# Finding a foothold on a mixed surface: a minibinder for an AIG2-like domain

The target was a bacterial gamma-glutamylcyclotransferase AIG2-like domain-containing protein, and the site posed an awkward chemical problem. Aromatic and greasy side chains sat among acids, bases and small polar groups. A binder had to cover the greasy parts without leaving the charged and polar ones unanswered.

Target sequence: MKQYYLAYGSNLNLRQMEWRCPTAKAVGTAVIKDYELLFKGSKTGAYLTIEPKVGAEVPVAVWSVEPADEQRLDVYEGYPAFYYKAELDLPVRYFSGKTVARTAFVYIMHEERPLGLPSGSYVRTCLEGYRNFGFDESILLTALDNSRRVANESG

Starting binder sequence: GKSEAEIDSEKMLEVLKAVLEQNSELDPQDVKFLDFLKEQAEEYGGSPKNVFSPEELDEFEEVIRNMKKLDPDKKALILELIERFRKILEQ

The predicted pose of the binder on its target:
């Protein structure tokens, strides 16, 4: 049974998704309201996640995925240890022009992980994804600025 | 001494550190997955029984095999270590 998957990070990159999930199809976009975009991670790297924040928004691509695609995504996301899954109900703006409410799943990094500084390569890949979908790049840059500010205060 | 599992876990950690430090051409999602594996190797100390199922190890192997930009010698070593972990689970 097909599912809907919400991508807000490197999986906005169309070439990467074609390789990783060959049966997945981008069907439209959506906005996750009252969430903010953050770079968080491990001792050695930082990657995108989302967390609740009233008034903020995170733009996402909506992918139709087969069960095998979800299994591949689970591995790449380190589910459930690195990211967990949540379900959201939200309006999906299909590329066909229709807007339809859908239940979709999204990967969220466990919240106890700290803000971190991402690599330049990871940021560039995410920016390319934003450009693929015409998203407001300032959302991504704000997430980066937040990590830089916290790093300076800790340093 | 150290058990074979502990030695293999230390080797896995060394290889993953070297790959992450030395292989700047890796795709960012592959870096993310390798960083996840490194974190798991650090946390569990080479006792795979409570970390991964045989099915999960099969999936990890598939991901590693498909990393086009991973140095072939490092890829082979990671795959060898995954197989040694699988054999431990079978005992």
């Amino acid at each position: 049974m097909k599912q809907y998957y919400l991508a807000y990070g490197s999986n906005l990159n169309l070439r990467q998704m074609e390789w990783r999930c060959p049966t997945a199809k981008a069907v439209g976009t959506a906005v996750i309201k009252d969430y903010e975009l953050l770079f968080k991670g491990s001792k050695t790297g930082a990657y995108l996640t989302i967390e609740p924040k009233v008034g903020a928004e995170v733009p996402v691509a909506v992918w139709s995925v087969e069960p095998a695609d979800e299994q591949r995504l689970d591995v790449y996301e380190g589910y459930p240890a690195f990211y967990y899954k949540a379900e959201l109900d939200l309006p999906v703006r299909y590329f066909s022009g229709k807007t339809v409410a859908r239940t979709a799943f999204v990967y969220i990094m466990h919240e106890e992980r700290p803000l971190g500084l991402p690599s330049g390569s990871y940021v560039r890949t995410c920016l390319e994804g934003y450009r693929n979908f015409g998203f407001d790049e300032s959302i991504l840059l704000t997430a980066l600025d937040n990590s830089r500010r916290v790093a300076n205060e800790s340093g | 001494g150290k058990s074979e599992a502990e030695i293999d876990s230390e080797k896995m950690l060394e290889v993953l550190k070297a790959v992450l430090e030395q292989n700047s051409e890796l795709d960012p999602q592959d870096v993310k997955f390798l960083d996840f594996l490194k974190e798991q190797a650090e946390e569990y100390g080479g006792s795979p029984k409570n970390v991964f199922s045989p099915e999960e190890l099969d999936e990890f192997e598939e991901v590693i095999r498909n990393m086009k930009k991973l140095d072939p010698d490092k890829k082979a070593l990671i795959l060898e270590l995954i197989e040694r972990f699988r054999k431990i689970l079978e005992q």

The binder was a 91-residue helical minibinder. Its helix 2 did most of the work, running past target residues from Y122 and S10 to Y47 and F82. Helix 3 leaned on V75, and the loop after it reached W19. Structures and outcomes alike were computed: a model judged each change in binding, and nothing was tested in the lab.

## 1. V31L and F33L

The first mutant carried two mutations on helix 2, V to L at position 31 and F to L at position 33. V31 made only slight contact with the target's Y47, whereas F33 lay against V75 and Y76.

The predicted effect was negative, so the working design stayed as it was. The model did not settle on a placement for the mutant, so no new contacts could be read. Leucine is greasy but has no aromatic ring, and losing the ring of F33 beside Y76 may have hurt. The mutations came together, so that remained a suspicion.

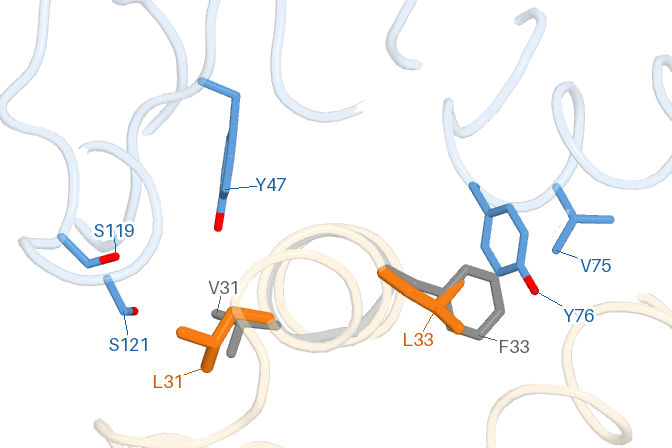
Close-up of V31L and F33L, with the old side chains in gray, the new ones in orange and target residues including Y47, V75 and Y76 in blue. Each close-up shows one of several predicted models, with close polar atoms joined by dashes; some don't hold up in repeat predictions, and the text doesn't count them.

## 2. D35H and F36H

This mutant put histidine at two neighboring positions, D to H at 35 and F to H at 36. D35 hydrogen-bonded to the target's S42, T44 and Y47, while F36 packed against G78 and F82.

By the model, it was less likely to bind, and neither mutation was kept. Again the predicted placement was too uncertain to show what the histidines touched. One plausible reason is that histidine is a poor stand-in on both counts, lacking the acid's negative charge and being more polar than phenylalanine.

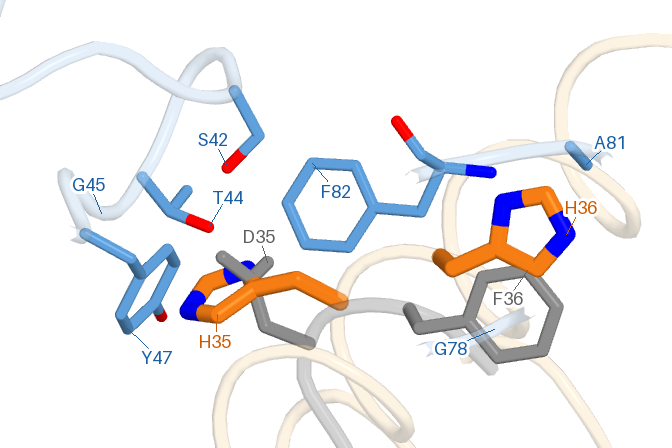
Close-up of D35H and F36H, laid onto the earlier design's pose, near S42, T44, Y47, G78 and F82.

## 3. K68R

Here a single mutation, K to R at position 68, fell in the loop after helix 3. K68 rested against the target's W19.

The model rated this mutant more likely to bind, and R68 entered the working design. R68 still lay on W19, while Q29 of the binder lost its packing on Q16. The positive charge was unchanged, so the gain may reflect arginine's larger, flatter head group, which suits an aromatic surface.

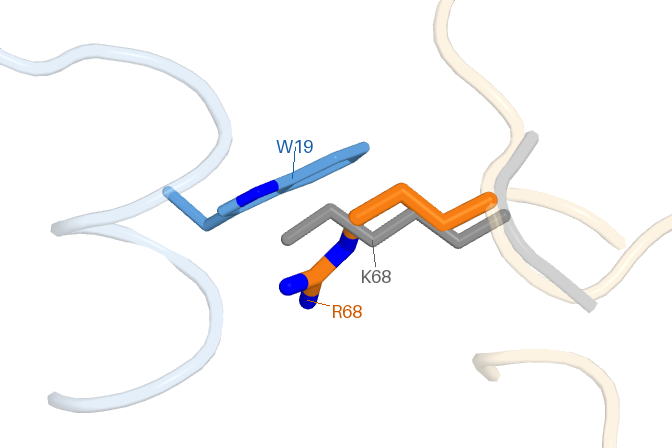
Close-up of K68R beside W19.

## 4. E59Q and F60Y

Two neighbors on helix 3 changed together: E to Q at position 59 and F to Y at position 60. Both old residues packed on the target's V75.

The predicted effect was positive, and both mutations were carried forward. Q59 and Y60 each kept the contact with V75, so the contact list itself explained little. Removing a negative charge next to a greasy valine may have helped, but the pair could not be separated.

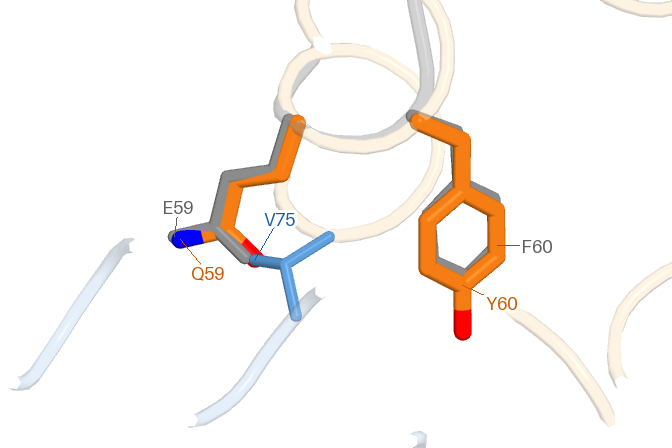
Close-up of E59Q and F60Y beside V75.

## 5. D30N and Y60F

The next mutant combined D to N at position 30 with Y to F at position 60, the latter restoring the original residue. D30 formed a salt bridge with the target's R20, and Y60 packed on V75.

This was a large predicted loss, and the working design kept D30 and Y60. The model gave no dependable placement. Asparagine is close to aspartate in size but uncharged, so it could not keep the salt bridge with R20. That is a likely contributor, although Y60F was present too.

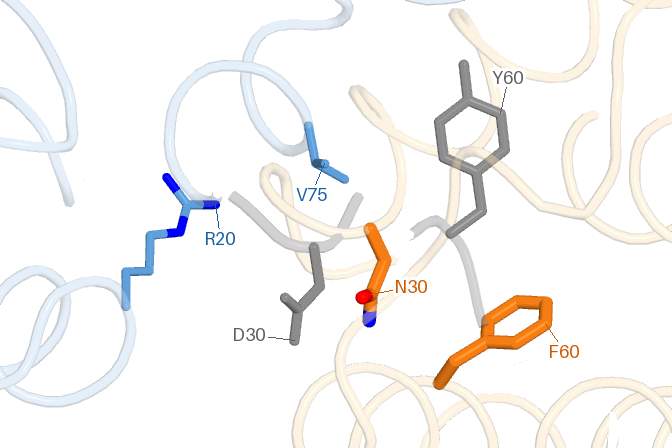
Close-up of D30N and Y60F, with R20 and V75 drawn.

## 6. P28Q and K38Y

These mutations sat toward opposite ends of helix 2: P to Q at position 28 and K to Y at position 38. P28 packed on the target's Y122 and T125, while K38 only grazed T44.

By the model, the mutant was far more likely to bind, and both mutations joined the working design. Q28 now packed on S121, Y122 and T125, and its side chain hydrogen-bonded to the backbone of Y122. Y38 packed on T44. Nearby, D27 gained a hydrogen bond to Q16 and Q29 one to E77, while D30 exchanged its salt bridge with R20 for a hydrogen bond to Y76. Glutamine can form side-chain hydrogen bonds that proline cannot, which may account for part of the gain; K38Y may have supplied some as well.

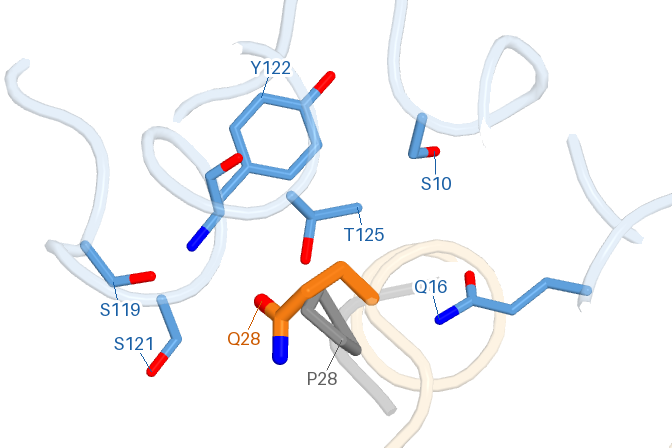
Close-up of P28Q, with S121, Y122 and T125 among the target residues drawn.

## 7. E39M and R68E

This mutant changed E to M at position 39 and R to E at position 68. E39 formed a salt bridge with the target's R113, and R68 lay on W19.

The prediction barely moved, and the working design was left alone. M39 packed on F82 instead of pairing with R113. E68 still touched W19, but the backbone of N66 lost its hydrogen bond there. Perhaps the new greasy contact offset the lost charge pair; the net result cannot say how each mutation fared alone.

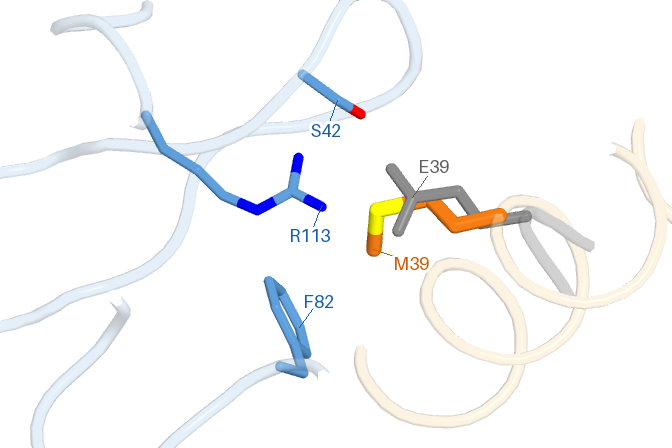
Close-up of E39M, with S42, F82 and R113 drawn.

## 8. Q29T and V63M

Next came Q to T at position 29 on helix 2 and V to M at position 63 on helix 3. Q29 hydrogen-bonded to the target's S10 and E77 and packed on R20 and Y76. V63 packed on V75 and Y76.

The mutant was less likely to bind, by the model, so Q29 and V63 stayed. T29 kept S10 and gained N11 but lost E77, while M63 added R72 to its contacts. Elsewhere, K32 lost a hydrogen bond to Y83, and N66 lost its backbone bond to W19. Threonine is shorter than glutamine, which may explain the lost link to E77.

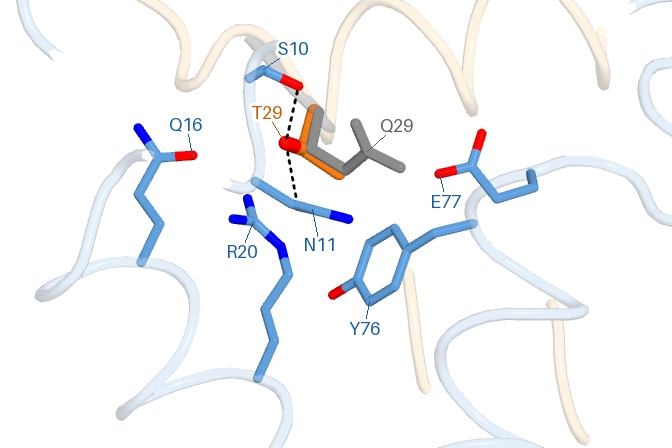
Close-up of Q29T, with S10, N11, R20, Y76 and E77 among the target residues drawn.

## 9. D30K and N66V

This time D became K at position 30 and N became V at position 66. D30 hydrogen-bonded to the target's Y76, and the backbone of N66 hydrogen-bonded to W19.

The predicted effect was strongly negative, and neither mutation was kept. No trustworthy placement emerged. D30K swapped an acid for a base close to the positively charged R20, so repulsion is a reasonable suspect. N66V could also have contributed.

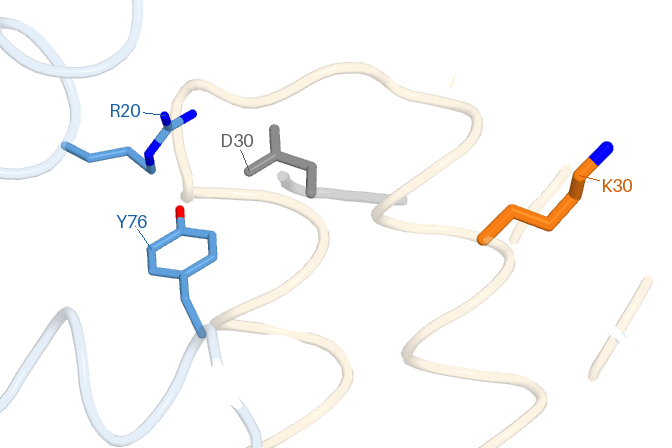
Close-up of D30K, laid onto the earlier design's pose, with R20 and Y76 drawn.

## 10. Q29N and F36I

Both mutations were on helix 2: Q to N at position 29 and F to I at position 36. Q29 bridged the target's S10 and E77 and packed on R20 and Y76; F36 packed on G78, A81 and F82.

The model marked this mutant down heavily, and the working design did not change. N29 bonded to S10, N11 and Q16 but no longer met E77 or Y76. I36 kept G78 and F82, gained E77 and lost A81. D30 regained its salt bridge with R20, while D27 lost Q16 and Q28 lost its bond to the backbone of Y122. Asparagine's shorter side chain may have drawn contacts away from E77, but the smaller, ringless isoleucine is an equally open suspect.

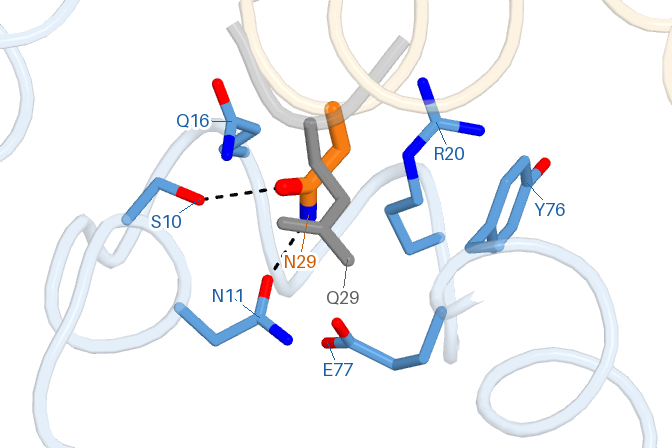
Close-up of Q29N, with S10, N11, Q16, R20, Y76 and E77 drawn.

## 11. Y38M and D73E

This mutant paired Y to M at position 38 with D to E at position 73 on helix 4. Y38 packed on the target's T44, while D73 had no steady contact with the target.

It was more likely to bind, by the model, and both mutations entered the working design. M38 still packed on T44, E73 remained without a steady contact, and D35 lost its packing on T44. These contacts do not explain the improvement, nor do they show which mutation deserved the credit.

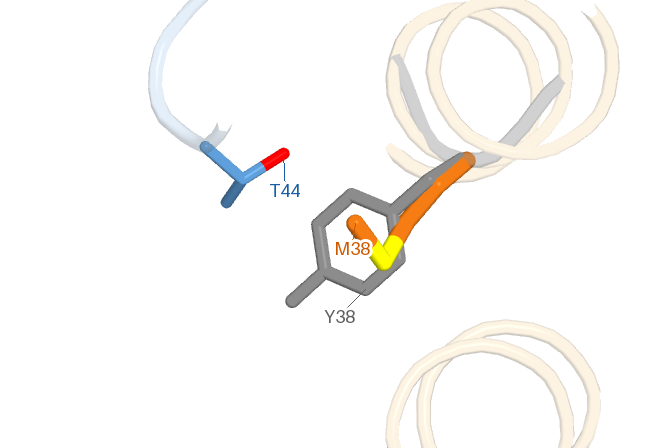
Close-up of Y38M beside T44.

## 12. Q29D and E62Y

Here Q became D at position 29 and E became Y at position 62 on helix 3. Q29 made its bonds to the target's S10 and E77, and E62 formed a salt bridge with R72.

The predicted loss was large, and Q29 and E62 were retained. D29 formed a salt bridge with R20 and bonded to S10 and Q16, but lost E77. Y62 only brushed R72. D30 also regained its salt bridge with R20 while losing Y76, and D27 lost Q16. Extra pairing at R20 evidently did not compensate in the model, perhaps because R72 had lost its charged partner.

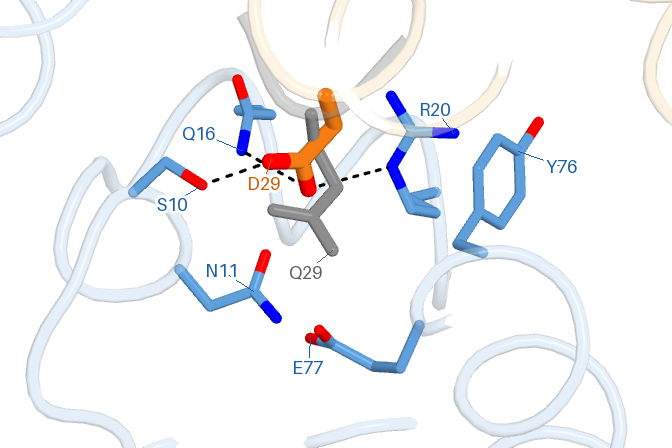
Close-up of Q29D, with S10, Q16, R20 and E77 among the target residues drawn.

## 13. D35N and E39M

The mutations were D to N at position 35 and E to M at position 39. D35 hydrogen-bonded to the target's S42, T44 and Y47 and to the backbone of G45; E39 paired with R113.

The model considered this mutant far less likely to bind, and the working design stood. It offered no firm placement. E39M had appeared in a roughly neutral pair earlier, so suspicion leans toward D35N, which removed a negative charge from a well-bonded position. The different partners keep that tentative.

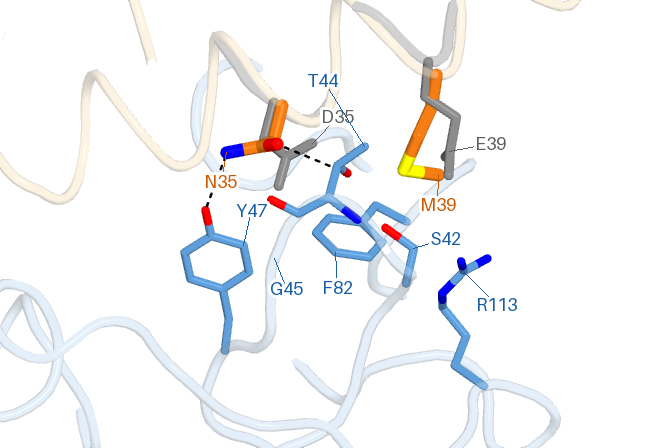
Close-up of D35N and E39M, with S42, T44, G45, Y47 and R113 among the target residues drawn.

## 14. Q28R and M38L

This mutant carried Q to R at position 28 and M to L at position 38. Q28 packed on the target's S121, Y122 and T125 and bonded to the backbone of Y122; M38 packed on T44.

The predicted effect was strongly negative, so both old residues remained. The new contacts could not be resolved. Arginine is bulkier than glutamine and charged, and may not have fitted the same place, though M38L was not ruled out.

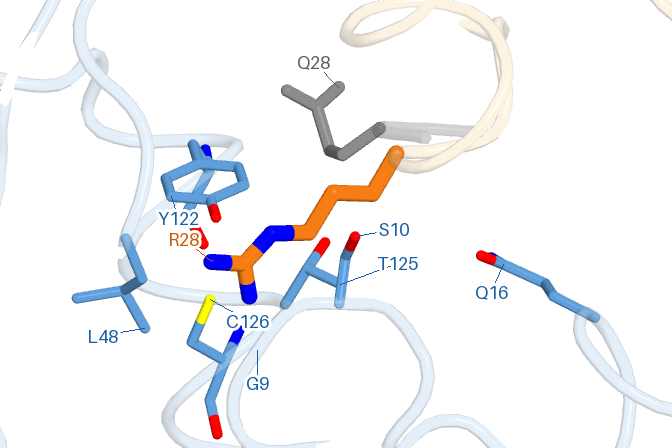
Close-up of Q28R, laid onto the earlier design's pose, with Y122 and T125 among the target residues drawn.

## 15. F36A and R68L

The pair here was F to A at position 36 and R to L at position 68. F36 packed on the target's G78, A81 and F82, and R68 lay on W19.

Predicted binding fell sharply, and neither mutation was adopted. The model was unsure of the placement. Alanine is far smaller than phenylalanine and probably left much of that greasy contact unfilled, while R68L removed a positive charge beside W19. The two effects could not be divided.

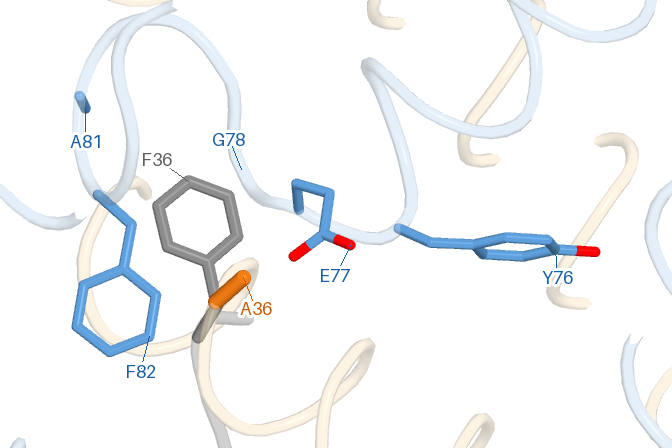
Close-up of F36A, with G78, A81 and F82 among the target residues drawn.

## The design that came through

The overall best was the mutant that introduced M38 and E73, which also carried R68, Q59, Y60 and Q28. By the model, it was far more likely to bind than the starting design, and its predicted interface was confident.

Final binder sequence: GKSEAEIDSEKMLEVLKAVLEQNSELDQQDVKFLDFLMEQAEEYGGSPKNVFSPEELDQYEEVIRNMRKLDPEKKALILELIERFRKILEQ

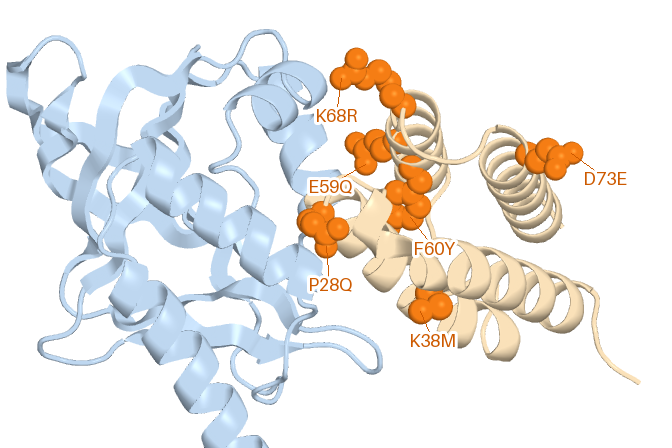
The whole final complex, with the target in pale blue, the binder in pale orange and the side chains that differ from the start as orange spheres.

## What this target wants from a binder

The predictions favored a helix 2 that alternated polar and aromatic contacts. At position 28, glutamine suited S121, Y122 and T125. At 29, glutamine linked S10 and E77; threonine, asparagine and aspartate all lost E77 in mutants that ranked lower. Position 30 favored an acid near R20 and Y76, and 35 favored one facing S42, T44, G45 and Y47. Positions 33 and 36 favored phenylalanine, against V75 and Y76 and against G78, A81 and F82.

Elsewhere, the model favored keeping E62 opposite R72, and Q59, Y60 and V63 around V75. Arginine at 68 has the clearest support, because K68R was tested alone. Position 38 accepted methionine on T44, and 39 looked more tolerant, though its evidence was mixed.

The changes to avoid were those that stripped the acids at 30 and 35, shortened Q29, or shrank or polarized F36. Most came in pairs, so these remain computed preferences, best retested one mutation at a time.